The target was an integrating conjugative element protein of the PFL_4709 family, from Comamonadaceae.

Target sequence: MNSFHRRALVSFALLPALIVARQVRAQAAAPILLFKVVSPRDDVVVGIEAAQLGAGATPPVQRLAAMLADKGQLTLWQYASQHGEGGALVQAPLRQVVVFRNELLRIEPYTTPLAIKAPGAAK

Starting nanobody, numbered sequentially: EVQLVESGGGLVKPGGSLRLSCAASGFTFSSYMMAWFRQAPGKEREFVSKIGRSGSTDYADSVKGRFTISRDNAKNSLYLQMNSLRAEDTAVYYCARGLRGDFGNIDIWGQGTLVTVSS

The predicted pose of the binder on its target:
Amino acid sequence: MNSFHRRALVSFALLPALIVARQVRAQAAAPILLFKVVSPRDDVVVGIEAAQLGAGATPPVQRLAAMLADKGQLTLWQYASQHGEGGALVQAPLRQVVVFRNELLRIEPYTTPLAIKAPGAAK
Amino acid sequence: EVQLVESGGGLVKPGGSLRLSCAASGFTFSSYMMAWFRQAPGKEREFVSKIGRSGSTDYADSVKGRFTISRDNAKNSLYLQMNSLRAEDTAVYYCARGLRGDFGNIDIWGQGTLVTVSS
Repeated sequence: MNSFHRRALVSFALLPALIVARQVRAQAAAPILLFKVVSPRDDVVVGIEAAQLGAGATPPVQRLAAMLADKGQLTLWQYASQHGEGGALVQAPLRQVVVFRNELLRIEPYTTPLAIKAPGAAK
Repeated sequence: EVQLVESGGGLVKPGGSLRLSCAASGFTFSSYMMAWFRQAPGKEREFVSKIGRSGSTDYADSVKGRFTISRDNAKNSLYLQMNSLRAEDTAVYYCARGLRGDFGNIDIWGQGTLVTVSS
């Protein structure tokens, strides 16, 4: 089964290493998705790599909610505006927060025109 | 029903000045961080300045010393005084409101006002 799909999907690739390397690089670079978490005092924005939400047809926000329901809690990076390289404003990790499963919790997709920075090597 | 309406844009020569205004309605203005962003032709929208609920300010490096953000909570208005204008300041300028809190996450955008700096 797997070999049939690969042959059908690679319509112009003769050199598997070259085209596979392009596909692998594209697959390895997962974007950060942001979500607004509604809280009683302040709304916060959290981020997660798209690859960590898994695949599927359901919207990413529903997949995040399902993951929270399954695990009971998630540790996520809170995102805030920070000055990046060259002084430009970016959306960058501020601190890690724990989001607990809660029947009253609301999570919504969040988008921004600012560049989104991945968490650094620091834990 | 939340609205942000910018005004004050126009054509100005290099070295000149403009004052932009943003009239806010439909929310408790004093409870929100406010900001200005701009978008030059062919470029992504970029941060210009923000002002917190307590009046604290922040500026992009490219405008520090030339631009001054202010707010008048009694008039539900946000301002941007732009001095010593340069050609690279040419852009559509947007008023923006942040999410509750002072983390700089924007949730509402105005329609924009065009500023053109040209000889």

All structures and binding effects here are a model's plausible guesses, computed rather than measured.

## Variant 1

Ser31→Asp + Gly52→Tyr + Ser54→Asp + Phe103→His made the nanobody's predicted binding worse. Of these binder residues, only Phe103 had made steady contact, resting against target Ala80 and Leu94 and pairing backbones with target Ser81. The more polar histidine may have suited that patch poorly, but the variant could not be placed reliably, leaving the cause open.

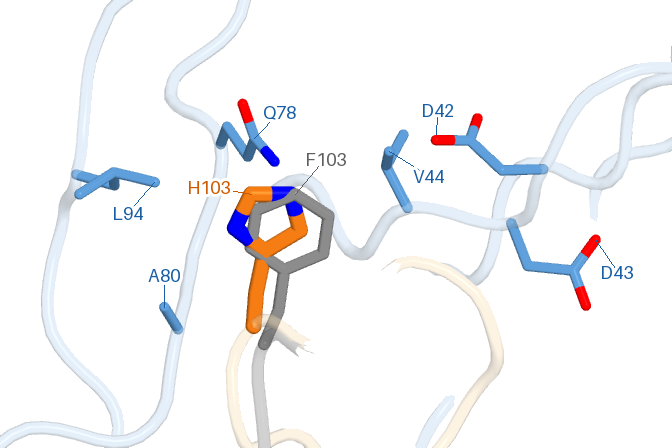
Phe103→His near target Ala80 and Leu94, with the old side chain gray, the new one orange and target residues blue. Dashes in these pictures mark polar contacts in a single prediction; a bond that most other predictions lack is treated as absent in the text.

## Variant 2

The Ser31→Asp + Gly52→Glu + Phe103→Tyr variant was predicted to be better able to bind, and became the baseline. Binder Tyr103 kept phenylalanine's contacts, also touched target Gln78 and hydrogen-bonded to target Arg95. A hydroxyl-tipped ring plausibly suited a nonpolar patch with a polar rim, though its effect was not isolated. Binder positions 31 and 52 still made no lasting contact.

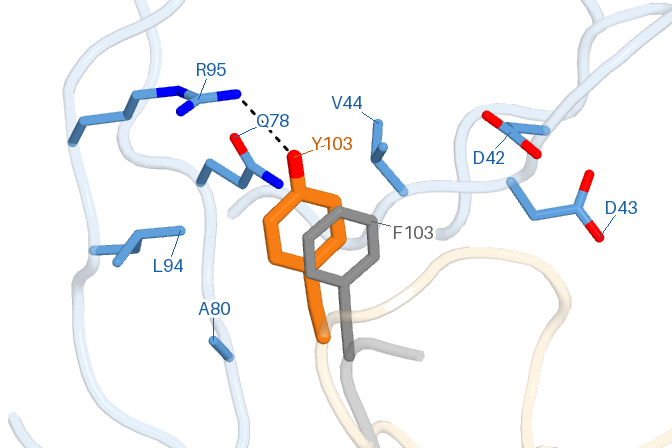
Phe103→Tyr beside target Gln78, Ala80, Leu94 and Arg95.

## Variant 3

I'd call Asp58→Trp + Leu99→Ile a winner for predicted binding, and both were carried forward. Binder Trp58 found no steady partner, while Ile99 kept leucine's contact with target Asp43 but lost target Lys36. Next door, binder Arg100 gained hydrogen bonds to the backbone of target Pro40 and Asp43. The β-branched isoleucine may have helped shape this loop, CDR3.

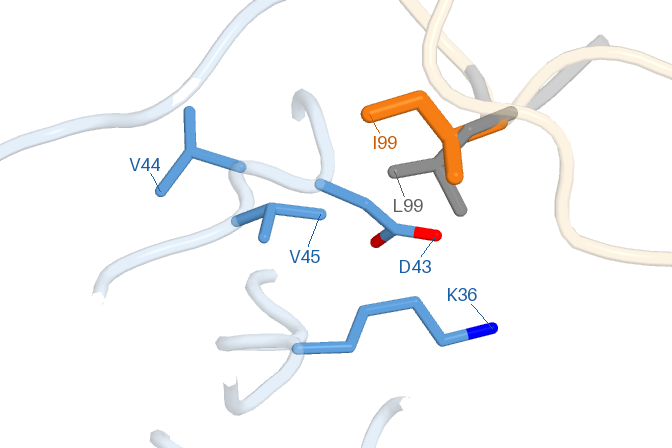
Leu99→Ile beside target Lys36 and Asp43.

## Variant 4

Trp58→Glu + Tyr103→Gly + Asn105→Asp made modelled binding far worse, with no dependable complex. Besides removing the ring, it charged binder position 105, where asparagine had lain against target Val45 and Tyr110 and hydrogen-bonded to target Gln91 and the Tyr79 backbone. Aspartate's side chain cannot donate hydrogen bonds and is costly to bury, which probably contributed.

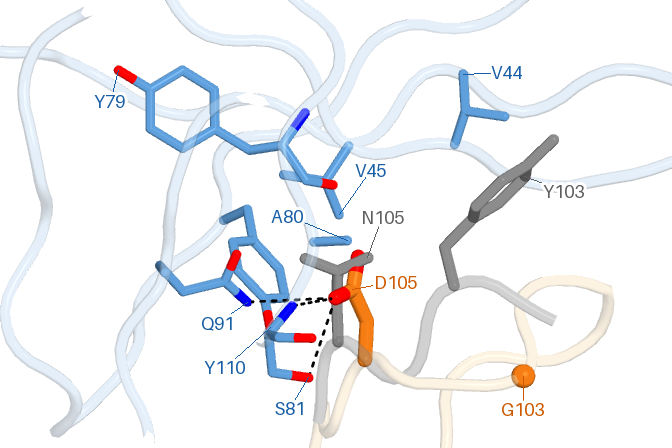
Asn105→Asp and Tyr103→Gly near target Val45, Tyr79, Gln91 and Tyr110.

## Variant 5

The Lys50→Asn + Trp58→Gln + Gly104→Tyr variant was expected to be much less able to bind, and its placement was uncertain. Binder positions 50 and 58 had lacked steady contacts, whereas the Gly104 backbone had hydrogen-bonded to target Ser81. That close approach may have left no room for a ring.

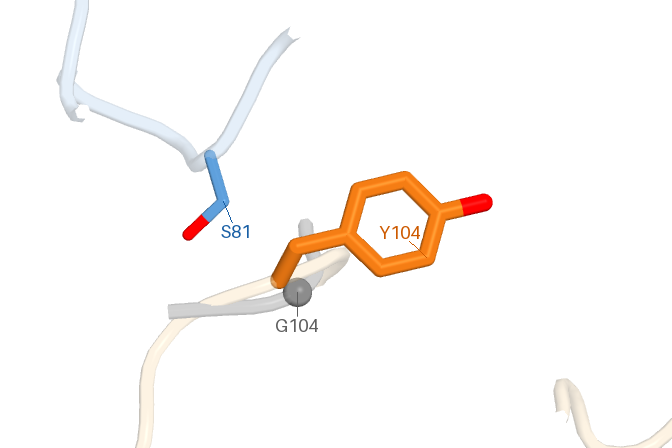
Gly104→Tyr beside target Ser81.

## Variant 6

I'd call Arg100→Ser + Tyr103→Gly + Asp107→Leu a heavy loser for computed binding. Binder Arg100 had hydrogen-bonded to the backbone of target Pro40 and Arg41, and binder Asp107 had formed a salt bridge with target Lys36. No convincing complex remained, perhaps because serine lacked the reach and leucine the charge.

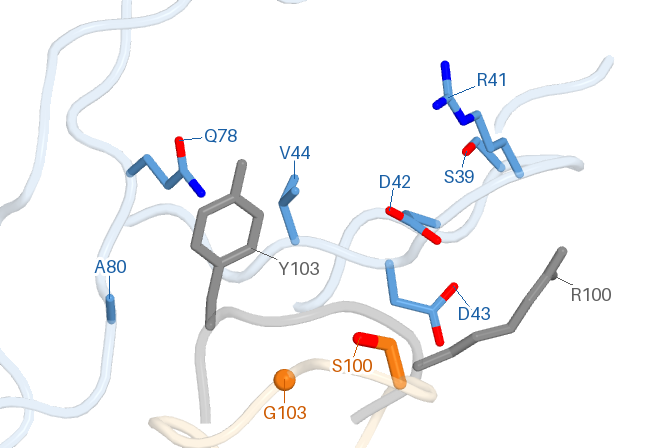
Arg100→Ser and Tyr103→Gly overlaid on the earlier pose, near target Arg41, Asp43 and Ala80.

## Variant 7

Gly104→Asn + Asn105→Val made predicted binding far worse. The binder shifted to a different pose: its Asn104 met target Phe100, Asn102 and Leu105, and its Val105 lay against target Val37, Val97 and Val99. These contacts apparently did not make up for the original hydrogen bonds to target Tyr79, Ser81 and Gln91.

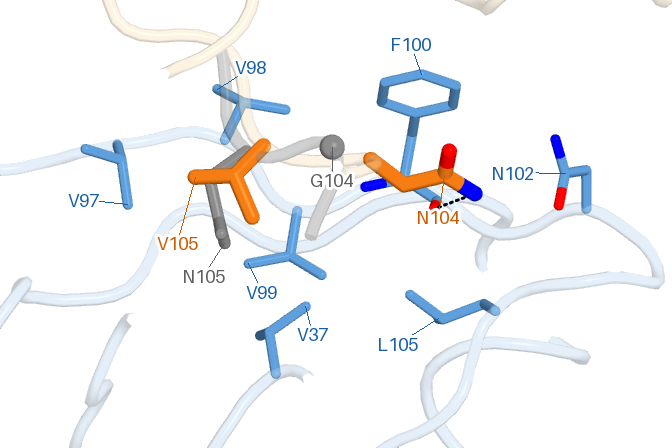
Gly104→Asn and Asn105→Val near target Val37, Val97 and Phe100, with the old binder overlaid on the new pose.

## Variant 8

The Ser54→Asp + Asp102→Glu + Tyr103→Gly + Ile106→Asn variant was modelled as better able to bind, and became the baseline. Binder Glu102, a methylene longer than the unengaged aspartate, formed a salt bridge with target Arg95. Binder Gly103 and Asn106 preserved their backbone hydrogen bonds to target Ser81 and Tyr110, respectively, while binder Asp54 had no steady contact. The ring at 103 was therefore dispensable here, possibly because the salt bridge offset the lost packing.

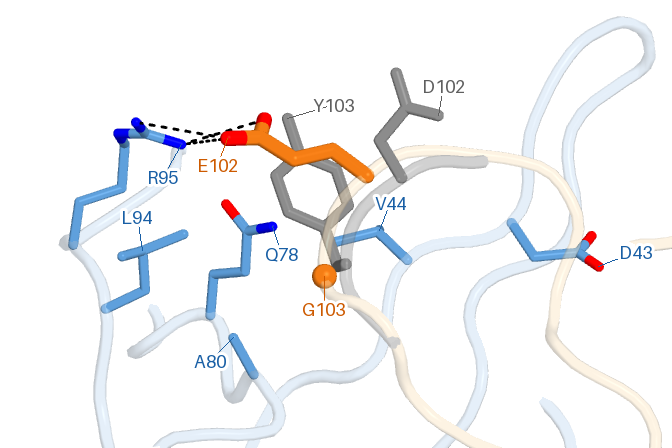
Tyr103→Gly and Asp102→Glu near target Ala80, Leu94 and Arg95.

## Variant 9

I'd call Glu102→Asp + Gly103→Lys a loser by a wide margin for predicted binding, with no trustworthy pose. Shortening binder residue 102 probably broke the bridge to target Arg95, this time without a neighbouring ring to compensate. Lysine may also have been repelled by that arginine.

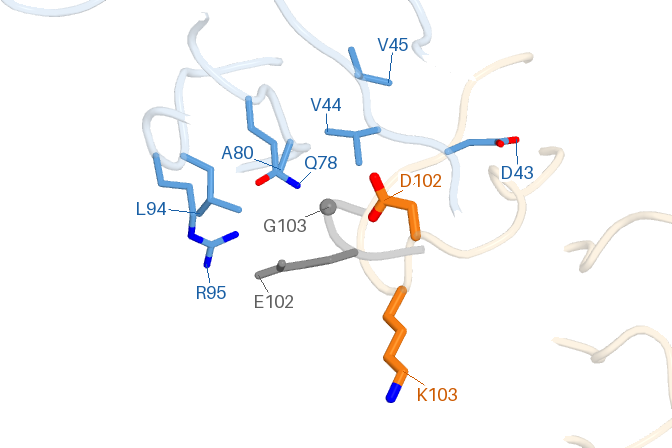
Glu102→Asp and Gly103→Lys near target Gln78, Leu94 and Arg95.

## Variant 10

Arg100→Leu + Gly101→Ser + Gly103→Phe made expected binding far worse and left the pose unresolved. Binder Arg100 had formed a salt bridge with target Asp43 and hydrogen-bonded to the target Ser39 backbone, and leucine's side chain could do neither. Phenylalanine had been tolerated at 103 earlier, which cast more suspicion on the other mutations.

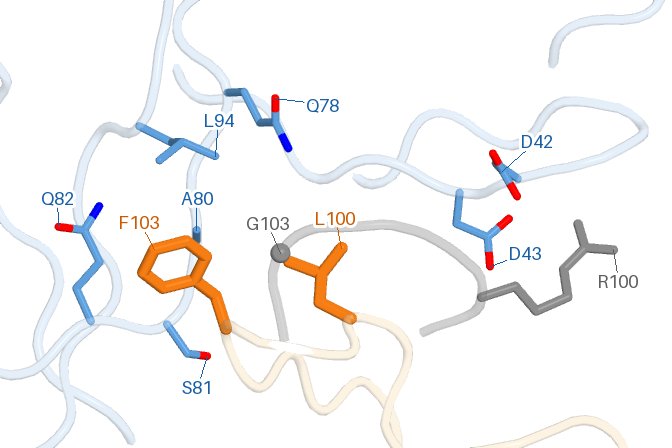
Gly103→Phe and Arg100→Leu overlaid on the earlier pose, near target Asp43, Ala80 and Leu94.

## Variant 11

The Arg97→Ala + Arg100→Ser + Asn106→His + Asp107→Asn variant was predicted to be far less able to bind, and found no reliable position. Removing binder Arg97 should have eased repulsion from target Lys36. Any benefit was presumably outweighed by losing the salt bridges from binder Arg100 and Asp107 to target Asp43 and Lys36.

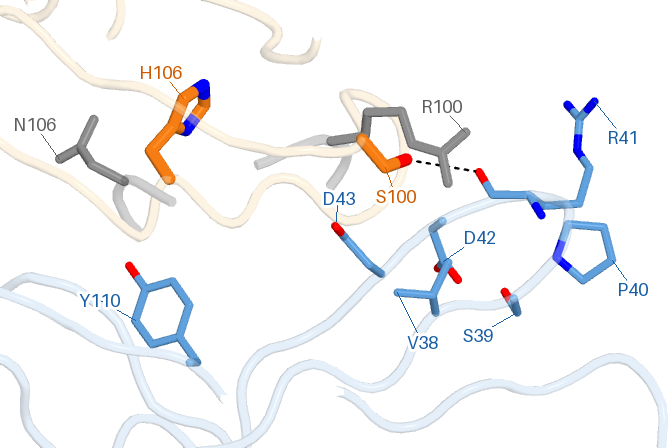
Arg100→Ser and Asn106→His near target Ser39, Asp43 and Tyr110.

## Variant 12

I'd call Ile99→Pro + Arg100→Leu + Glu102→Asp + Asn105→Asp a major loser for modelled binding. The replaced side chains had engaged target Asp43, Arg95, Tyr79 and Gln91. With so many attachments altered and no credible complex, no single mutation could be blamed.

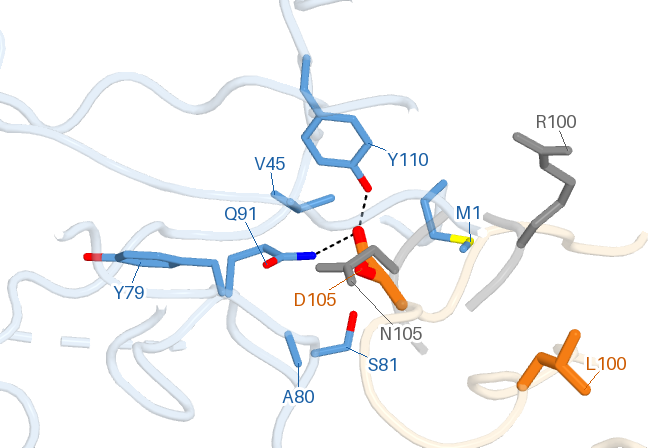
Asn105→Asp and Arg100→Leu with target Val45, Tyr79 and Gln91.

## Variant 13

Ile99→Pro + Arg100→Pro + Glu102→Asp + Asn105→Asp made computed binding far worse than the baseline's, again without a settled pose. Beyond the side-chain losses, proline has no backbone NH and restricts the chain. Consecutive prolines may have disrupted the backbone pairing between binder position 100 and target Asp43.

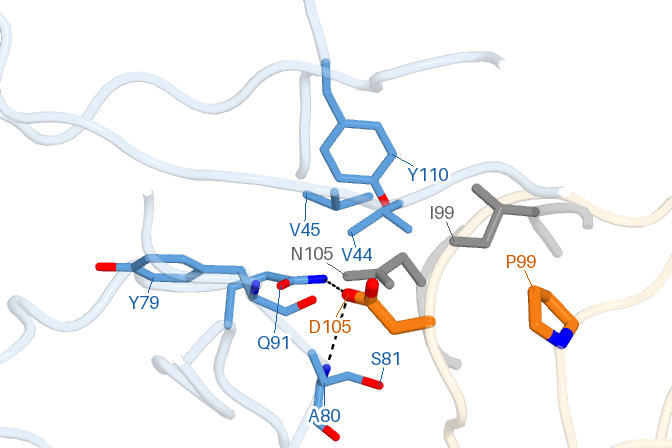
Asn105→Asp and Ile99→Pro with target Val45, Tyr79 and Tyr110.

## Variant 14

The Arg100→Trp + Gly103→Phe + Gly104→Leu variant was expected to be much less able to bind, and its placement was doubtful. Tryptophan offered target Asp43 no positive charge, and leucine may have crowded the spot where binder Gly104 had approached target Ser81.

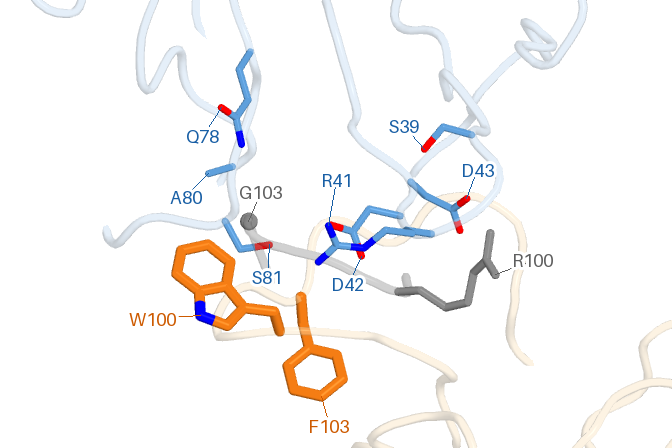
Arg100→Trp and Gly103→Phe overlaid on the earlier pose, near target Asp43, Ala80 and Ser81.

## Variant 15

I'd call Arg100→Tyr + Glu102→Ser + Gly103→Asp + Gly104→Asp a severe loser for predicted binding. It removed the charged partners of target Asp43 and Arg95 and put carboxylates on the stretch that had bonded to target Ser81. Either change could explain why no clear binding mode emerged.

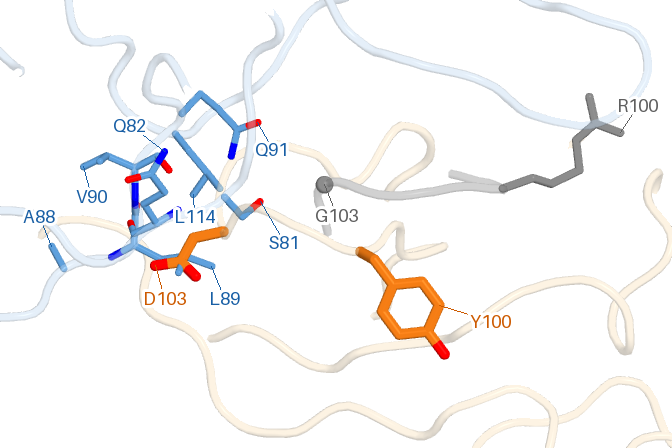
Arg100→Tyr and Gly103→Asp overlaid on the earlier pose, with target Ser81, Leu89 and Gln91.

## Variant 16

Arg100→Tyr + Gly101→Tyr + Gly103→Glu made modelled binding far worse, leaving no dependable pose. Binder Gly101 had only grazed target Asp42 and Asp43. Adding bulk there, while removing a positive charge and introducing a negative one nearby, probably suited this acidic patch poorly.

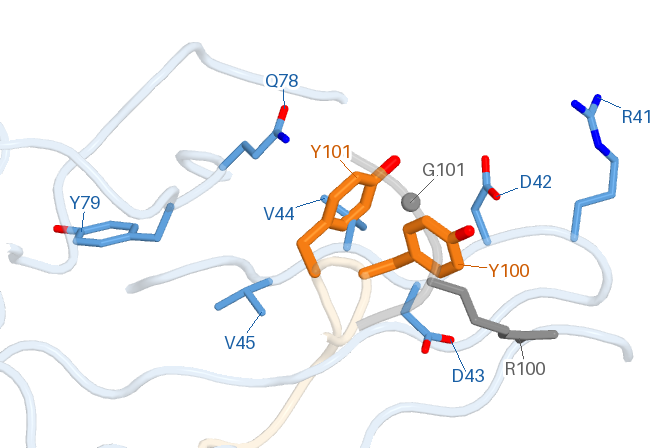
Arg100→Tyr and Gly101→Tyr overlaid on the earlier pose, near target Arg41, Asp42 and Asp43.

## Variant 17

The Arg100→Gly + Gly101→Tyr + Glu102→Gln variant was predicted to be far less able to bind, and could not be positioned with confidence. Glycine left no side chain for target Asp43, while glutamine kept glutamate's length without its charge for target Arg95. Both losses plausibly mattered, as might the added ring.

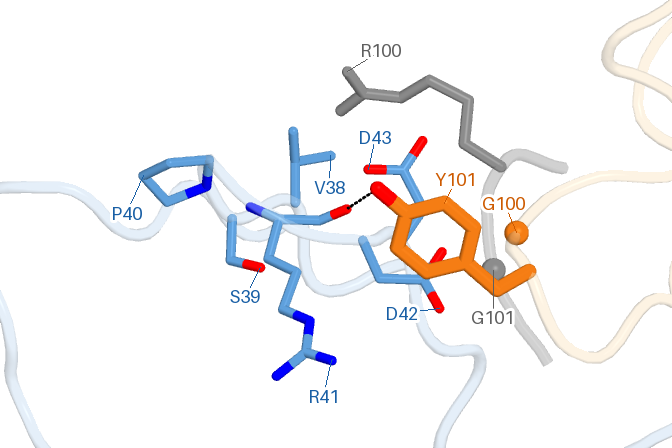
Arg100→Gly and Gly101→Tyr near target Ser39, Asp42 and Asp43.

## What the predictions favored

Variant 8 was the best design, with a confidently modelled interface and far better predicted binding than the start. It carried Ser31→Asp + Gly52→Glu + Ser54→Asp + Asp58→Trp + Leu99→Ile + Asp102→Glu + Phe103→Gly + Ile106→Asn.

Final sequence: EVQLVESGGGLVKPGGSLRLSCAASGFTFSDYMMAWFRQAPGKEREFVSKIERDGSTWYADSVKGRFTISRDNAKNSLYLQMNSLRAEDTAVYYCARGIRGEGGNNDIWGQGTLVTVSS

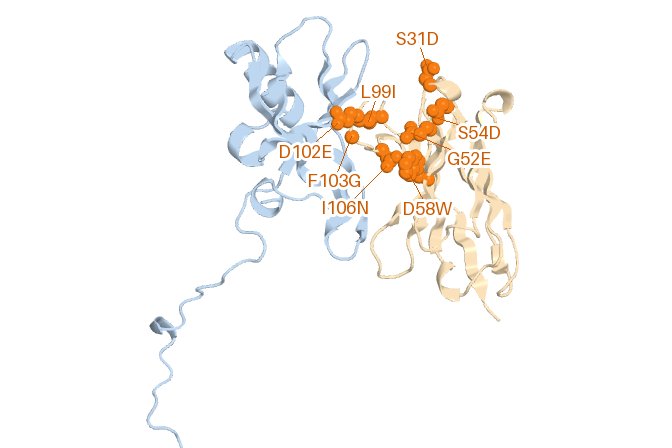
The final complex, with the target pale blue, the binder pale orange and side chains that differ from the start as orange spheres.

CDR3 carried most of the interface, supported by binder framework residues Phe37, Arg45, Phe47 and Trp109 against target Leu89, Pro113 and Leu114. Because mutations always came in groups, the preference at each position remained an inference.

The predictions favored complementary charges: binder Arg100 for target Asp43, binder Glu102 for target Arg95, and binder Asp107 for target Lys36. They also favored an aliphatic residue at binder position 99, glycines at 101 and 104, and a neutral amide at 105 for target Tyr79 and Gln91. Binder positions 103 and 106 hydrogen-bonded through their backbones and allowed some choice: phenylalanine or tyrosine at 103, or glycine alongside Glu102, and isoleucine or asparagine at 106.

The binder changes to avoid were those that repeatedly accompanied large predicted losses: replacing Arg100 or Asn105, neutralizing Asp107, adding side chains at 101 or 104, and placing a charge at 103.